A nanobody against a response regulator, swap by swap

We start with a nanobody that sits across helices, a strand and nearby loops of its target, a response regulator, touching it with all three CDR loops.

Here is the target: MTRVMIVDDSEESRLLLKDFLLAHNHDVVGEASDGIEAIEKYYSIKPELIFLDLVMPNLDGLSVLKKIRSQDHSSKIIVITGNDDQNIFNECTKLGVLAFLIKPFNLNDVLDIIYFSNEITLMK

And here is the starting nanobody: QLQLVESGGGLVQAGGSMRLSCAASRNINFYLVGWHRQAPGKQRELVAKIYVVLTAYADSVKGRFTISRDNTKNTVYLQMNSLKVEDTAVYYCAAVRFSTGEEYWGQGTQVTVSS

The two are predicted to dock like this:
């Protein structure tokens, strides 16, 4: 059971992913709908795994990622994005992102990525 | 259309090392890439896979094989150490894109481990 935080500005998307994760024995310990909320909740909750949508109001997900990584390299971060931009890939991986979910994604892909992240093999 | 070309196979003595390469015709950063092998008379089996920085291995090769990637060359590698005769097989590279589920396969490269 992994302590998961979901960061996505879409309430419907968050609920769908939350219900799926709970049905598969993962604990959703926090949610955020924008980047400012995400940073506040990250520090109070200290989740093990974060699903982070890059496109959000107020403070975008890349800015959230940079803020988290300025002080913490231990939390696992999976980025949700609407495109496969090479620049996004390079910047996120430099900041220690483990994996990507490219929209539209199958919810079963979420389970595969969580399984991967628990095998704890990281490339330098 | 994504094309995959394996290279680096050949003959090697047991206990030796060999590195296989899987060169892709275009960027594969968002693909799940796997090395599979098929020995004579056996079914094809997954050996190792990589997605972004995440890796996984078959139990039979853990600690001996390492999968890695060079994003500047669109290439995925399989470093094989402490080779055994049982590792003799045709090795195939495969790539799957999560968003579409489409699979692409190379033609394979022969690895022969002699005692």
């Amino acid at each position: 059971m992994t302590r998961v935080m979901i960061v996505d500005d879409s309430e419907e998307s968050r609920l769908l992913l939350k219900d799926f994760l709970l049905a598969h024995n993962h604990d959703v310990v926090g949610e955020a709908s924008d980047g400012i909320e995400a940073i506040e909740k990250y520090y109070s909750i200290k989740p093990e795994l974060i699903f982070l949508d890059l496109v959000m109001p107020n403070l975008d997900g890349l800015s959230v990622l940079k803020k988290i990584r300025s002080q913490d390299h231990s939390s696992k971060i999976i980025v949700i994005t609407g495109n496969d931009d090479q620049n996004i890939f390079n910047e996120c991986t430099k900041l220690g992102v483990l994996a990507f979910l490219i929209k539209p994604f199958n919810l079963n892909d979420v389970l595969d990525i969580i399984y991967f992240s628990n095998e704890i093999t990281l490339m330098k | 259309q994504l094309q995959l070309v394996e290279s680096g196979g050949g003959l090697v003595q047991a206990g030796g090392s060999m590195r296989l390469s899987c060169a892709a015709s275009r960027n594969i950063n968002f693909y799940l890439v796997g090395w599979h092998r098929q020995a004579p008379g056996k079914q094809r089996e997954l050996v190792a896979k990589i997605y972004v920085v995440l890796t996984a291995y078959a139990d039979s090769v853990k600690g001996r094989f390492t999968i890695s990637r060079d994003n500047t060359k669109n290439t995925v590698y399989l470093q094989m150490n402490s080779l055994k005769v049982e590792d003799t097989a045709v090795y195939y590279c495969a790539a799957v894109r999560f968003s579409t589920g489409e699979e692409y396969w190379g033609q394979g490269t022969q690895v022969t481990v002699s005692s």

Numbering runs sequentially along each chain, without an antibody scheme. In CDR1, Phe30 rests against the target's Phe89, Phe100 and Ile102. CDR2 lies along target residues Leu98 to Phe100 and surrounds Phe116 on a target helix, while Arg97 of CDR3 pairs with the target's Asp84. Every structure and binding outcome here is a computed prediction, with no measurement behind it.

Our first step is N27T, in CDR1, and the binder with this swap is predicted to roughly match the starting design. Asparagine and threonine both hydrogen-bond to the target's Gln86, so either small polar side chain seems to serve. We keep Asn27.

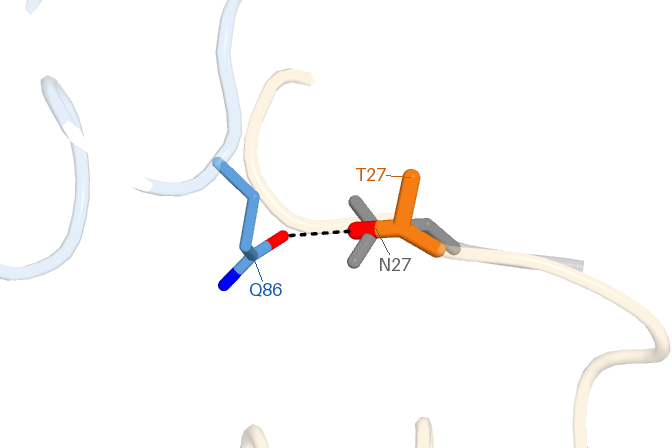
N27T beside target Gln86, with the old side chain in gray, the new one in orange and the target in blue. Only one of the repeated predictions is pictured each time, with dashes for its possible hydrogen bonds; a bond that most other predictions lack is treated as absent in the text.

Next come K49W and Y51V in CDR2, which appear detrimental to predicted binding. Lys49 lies against target Phe116, while Tyr51 touches target Ala99, Phe100 and Ile113 and hydrogen-bonds to the Phe100 backbone. The variant cannot be placed reliably, so we cannot say what replaces those contacts or which swap matters more.

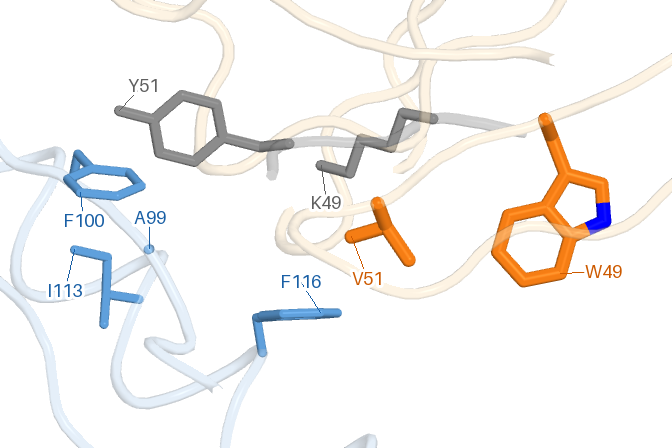
K49W and Y51V with target Ala99, Phe100, Ile113 and Phe116.

Now take V53N with T55I. Relative to the start, they make the modelled interaction stronger. Val53 simply leans on target Leu98; asparagine keeps that contact and hydrogen-bonds to the backbone of target Thr93 and Val97, while its own backbone bonds to that of Leu98. Position 55 trades target Met123 for a glancing touch on Phe116. The new hydrogen bonds are a plausible explanation, though neither swap is tested alone. We carry both forward.

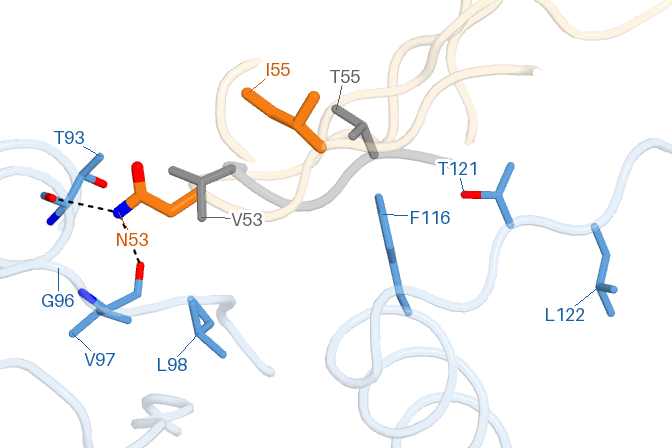
V53N and T55I with target Thr93, Val97, Leu98 and Phe116.

With A56L, computed affinity decreases. Alanine sits against target Phe116, and leucine reaches Glu119 as well. A bulky, oily group may be unwelcome beside that charge, and Ala56 stays.

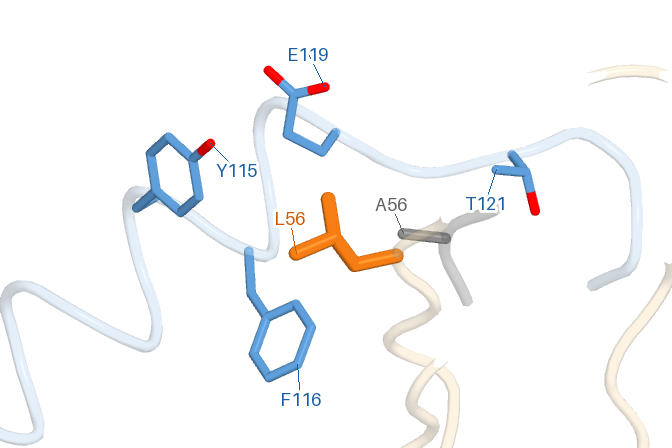
A56L near target Phe116 and Glu119.

Introduced into the best design so far, F98Y in CDR3 produces a gain in predicted binding. Both rings lie against Asp109 and Ile113 on a target helix, but tyrosine also meets Asp112 and hydrogen-bonds to it. Its hydroxyl probably suits this acidic edge at no cost in packing. We keep Tyr98.

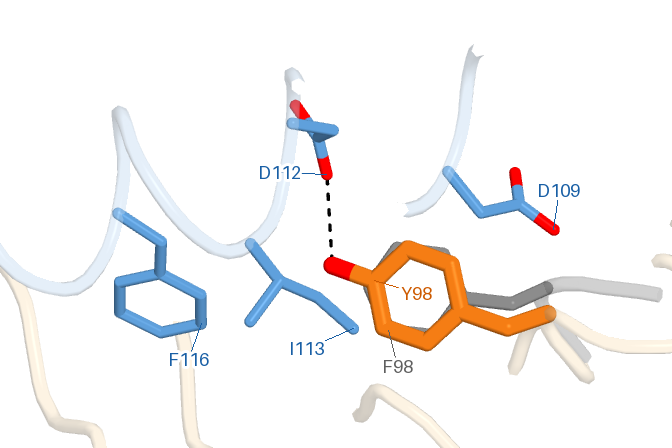
F98Y with target Asp109, Asp112 and Ile113.

The binder with F30E is predicted to underperform the best design so far by a wide margin. The ring's contacts with target Phe89, Phe100 and Ile102 give way to a negative charge near target Asp84, which likely repels it. The binder also loses Arg97's salt bridge and Val52's contact with target Phe89.

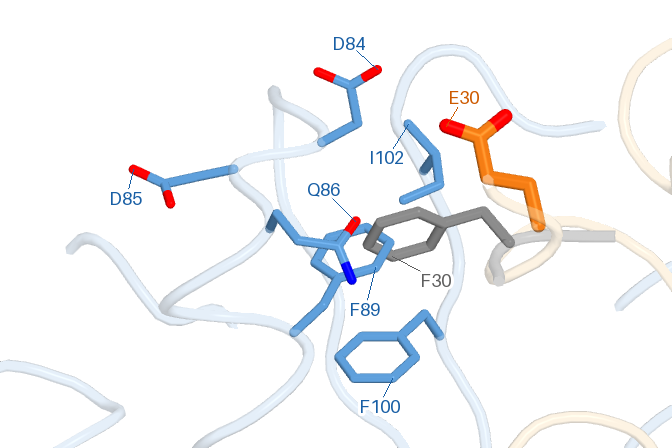
F30E among target Asp84, Phe89, Phe100 and Ile102.

Y57M with Y98F appears highly detrimental to computed binding. Neither residue at binder position 57 holds a steady contact with the target, while phenylalanine at 98 gives up the bond to target Asp112. That loss fits what we saw with F98Y, though Met57 could contribute indirectly.

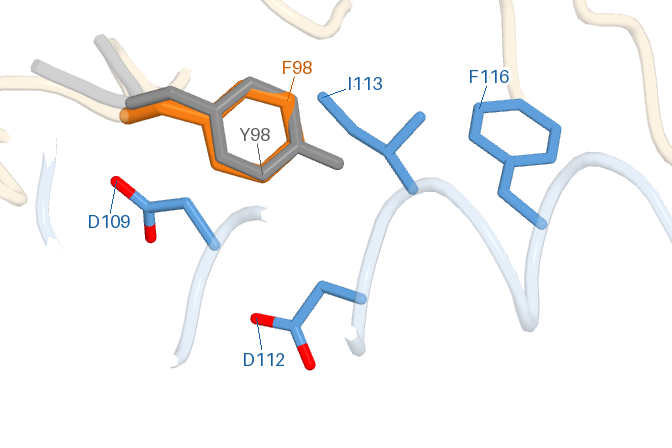
Y98F with target Asp109, Asp112 and Ile113.

Relative to the best design so far, L54I makes the predicted interaction much weaker. Leucine nestles among target Leu98, Ala99, Phe116 and Ser117, and isoleucine keeps all but Ala99. Both are hydrophobic, so shape is the likely issue: branching next to the backbone may fit poorly between strand and helix.

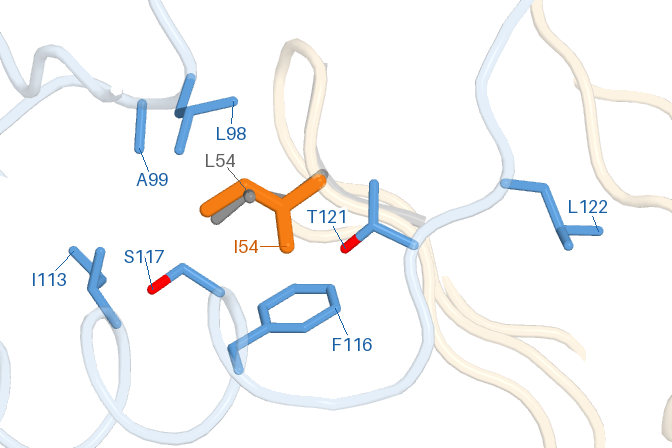
L54I among target Leu98, Ala99, Phe116 and Ser117.

For the variant with F30L and Y98L, expected affinity drops sharply. Leu30 retains only target Phe89 and Ile102, and the binder's Arg97 loses its salt bridge. The leucine at 98 merely grazes target Asp109 and Ile113, with no bond to Asp112. Both sites may prefer a broad ring, but we cannot divide the cost between them.

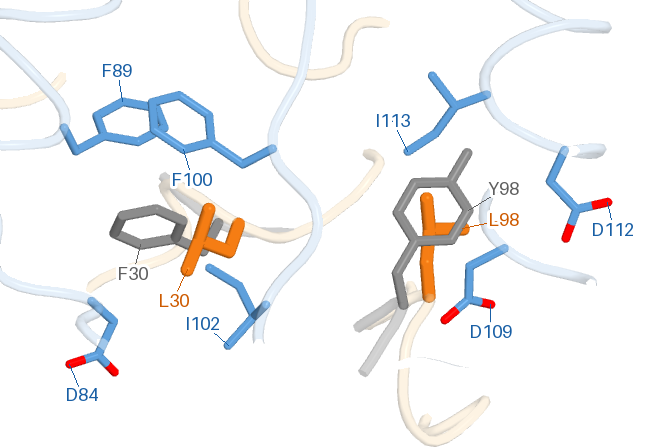
F30L and Y98L with target Phe89, Ile102, Asp109 and Ile113.

On its own, Y98D produces a large loss in predicted binding. There is no trustworthy pose to inspect, but removing the ring and bringing a carboxylate toward target Asp109 and Asp112 would plausibly exchange packing and a hydrogen bond for repulsion.

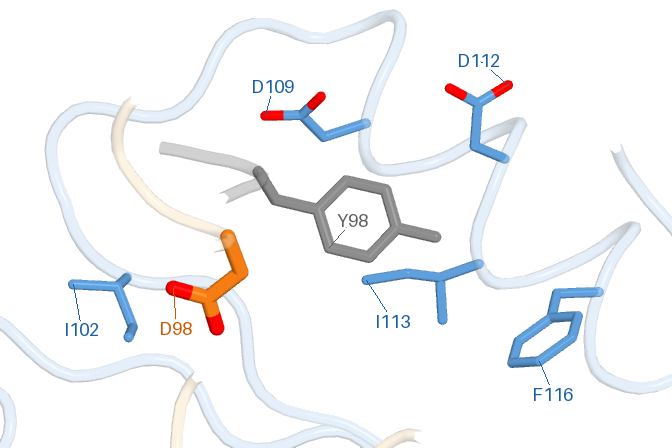
Y98D near target Asp109, Asp112 and Ile113.

The binder with L54M is predicted to outbind the best design so far. Methionine keeps leucine's contacts with target Leu98, Ala99, Phe116 and Ser117 and extends to Ile120. Set beside the isoleucine result, this suggests a space suited to a long, flexible, unbranched side chain. Met54 goes forward.

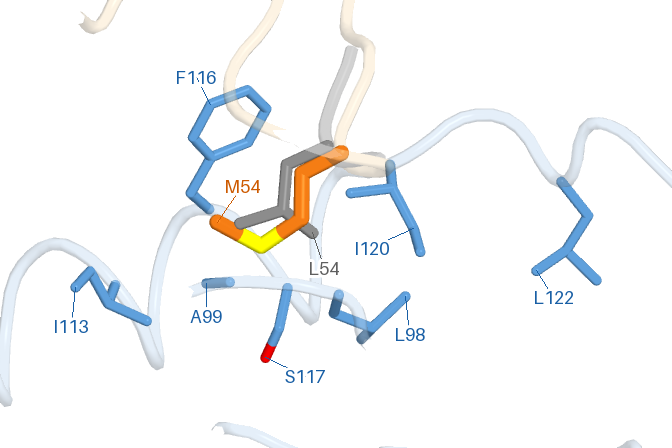
L54M among target Leu98, Ala99, Phe116, Ser117 and Ile120.

K49A appears strongly detrimental to modelled binding. By now Lys49 both rests on target Phe116 and forms a salt bridge with Glu119; alanine does neither, only brushing target Met123. The nanobody shifts, bringing its Leu46 onto Met123, and its Asn29, Met54 and Tyr98 lose their respective links to target Gln86, Ala99 and Asp112. The lysine may therefore help position the whole binder.

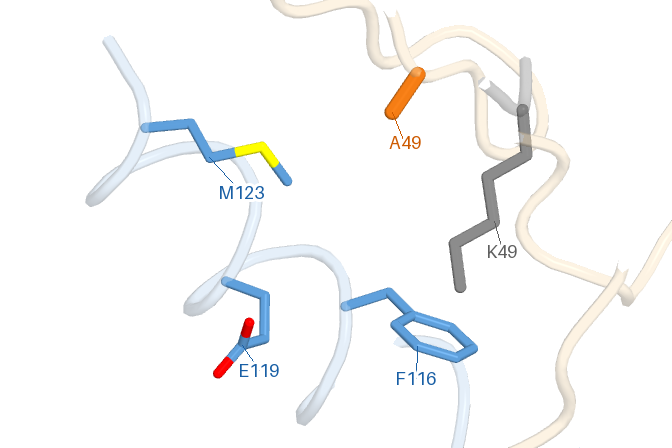
K49A with target Phe116, Glu119 and Met123.

Together, F30L and N53S make the computed interaction much weaker. Ser53 preserves most of asparagine's contacts but misses the backbone of target Thr93. Leu30 this time touches the same target residues as phenylalanine. These modest differences do not readily explain so large a drop.

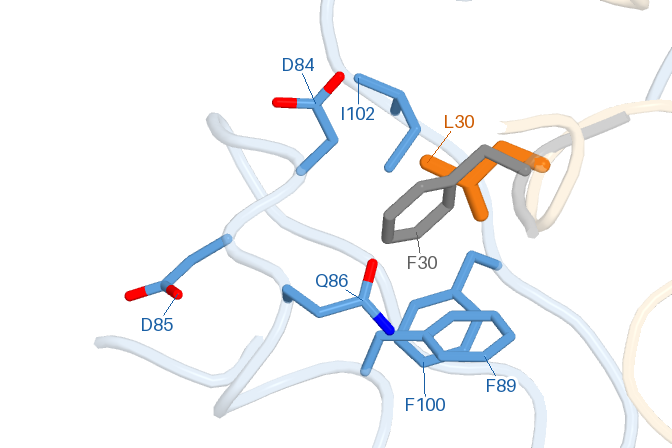
F30L among target Asp84, Phe89, Phe100 and Ile102.

When we pair N29L with Y98F, predicted affinity falls steeply. Leu29 still meets target Phe89 but cannot make asparagine's hydrogen bond to Gln86, and the binder's Phe98 holds only target Ile113. Val52's contact with target Phe89 and Arg97's salt bridge go too. Losing polar links in two loops at once may be the cause.

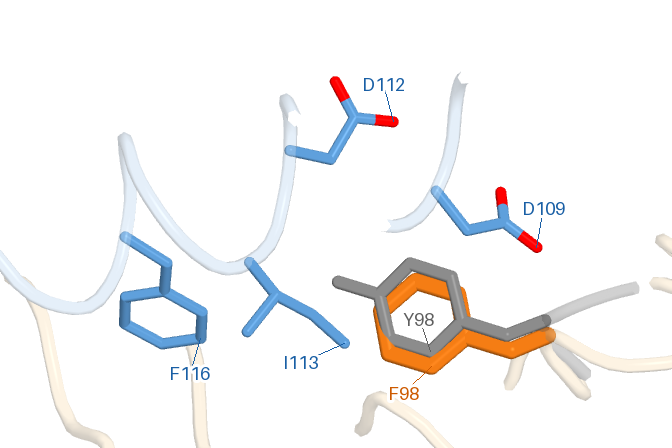
Y98F beside target Asp109, Asp112, Ile113 and Phe116.

Introduced into the best design so far, K49V and Y98R produce a large loss in expected binding. They remove the lysine that pairs with target Glu119 and the tyrosine that bonds to target Asp112. Arginine might seem a natural partner for aspartates, but with no dependable pose and two swaps at once, we cannot judge it separately.

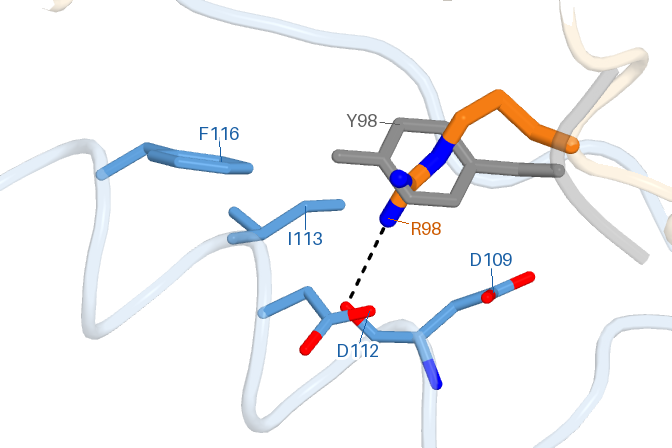
Y98R near target Asp109, Asp112 and Ile113.

The binder with N53F is predicted to fall far short of the best design so far. The ring touches target Leu98 and Phe100, but asparagine's hydrogen bonds to the target backbone vanish, as does the bond from binder Asn29 to target Gln86. Hydrophobic contact apparently cannot replace that network.

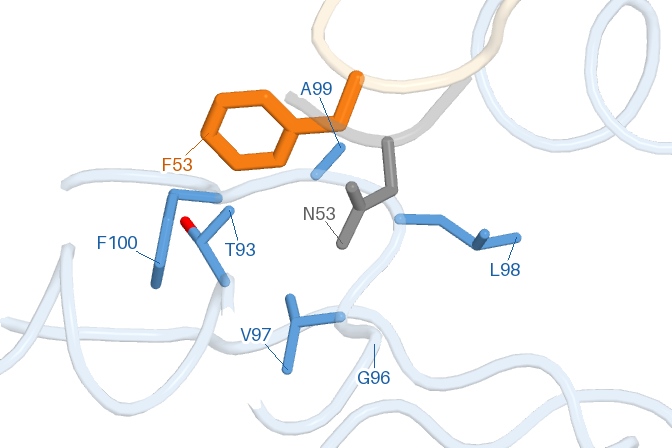
N53F with target Thr93, Val97, Leu98 and Phe100.

Y51F appears detrimental to predicted binding. Without the hydroxyl, the bond to the backbone of target Phe100 is gone, and the nanobody adopts a different pose, with the ring against target Asp112, Ile113 and Phe116. That hydroxyl probably helps hold CDR2 against the strand.

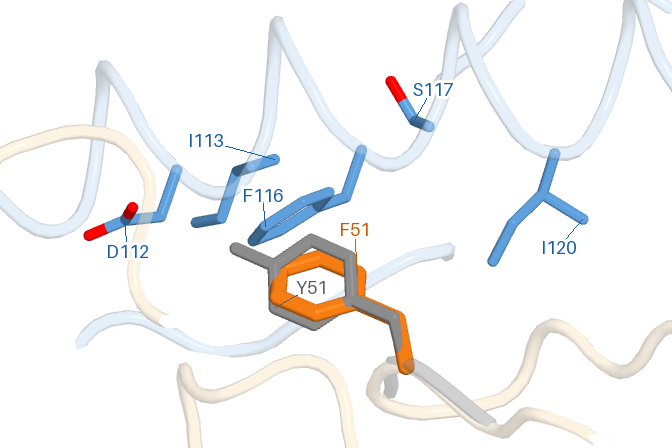
Y51F, with the old binder laid onto the new pose, near target Asp112, Ile113 and Phe116.

Relative to the best design so far, I55S with S99K makes the modelled interaction weaker. In the current design Ile55 lies on target Met123 and shares a backbone hydrogen bond with target Thr121; serine only skims that region. Lys99 settles against target Pro104, which Ser99 only grazes, while binder Met54 loses target Ala99. Looser packing around position 55 could be responsible, but the lysine may share the cost.

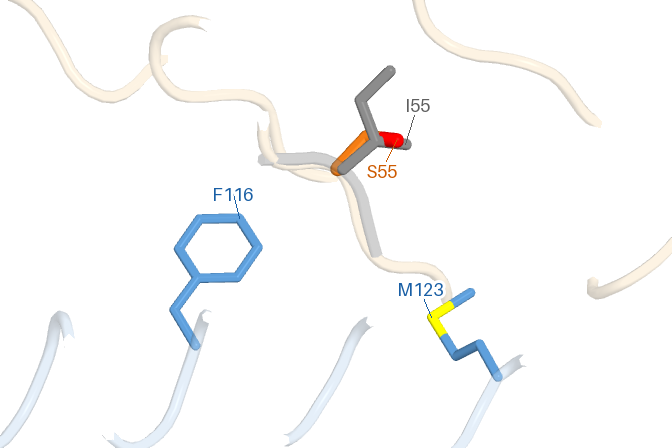
I55S beside target Phe116 and Met123.

The best design overall, then, carries V53N, L54M, T55I and F98Y. Its interface is modelled with confidence, and it is predicted to bind far better than the start.

Here is its sequence: QLQLVESGGGLVQAGGSMRLSCAASRNINFYLVGWHRQAPGKQRELVAKIYVNMIAYADSVKGRFTISRDNTKNTVYLQMNSLKVEDTAVYYCAAVRYSTGEEYWGQGTQVTVSS

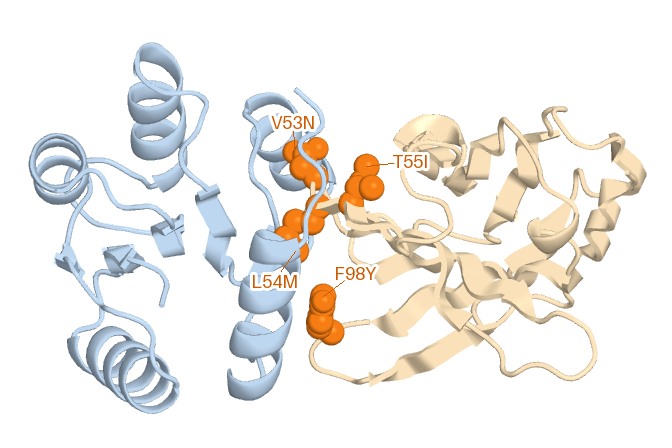
The whole final complex, with the target in pale blue, the binder in pale orange and the side chains that differ from the start as orange spheres.

So what does this target want? The predictions favor a CDR2 that hydrogen-bonds to the target's backbone through Tyr51 and Asn53, fits a flexible Met54 between strand and helix, and uses Lys49 to engage both Phe116 and Glu119 of the target. Alongside these they favor a small Ala56 and, less certainly, Ile55. In the other loops, they favor Phe30 on the target's aromatic patch and Tyr98, whose ring and hydroxyl together suit the acidic helix.

They argue against negative charge near the target's aspartates, isoleucine at binder position 54, bulky hydrophobic groups at 53 or 56, and stripping the hydroxyl from Tyr51 or Tyr98. The favored binder combines well-fitted hydrophobic packing with precisely placed polar groups.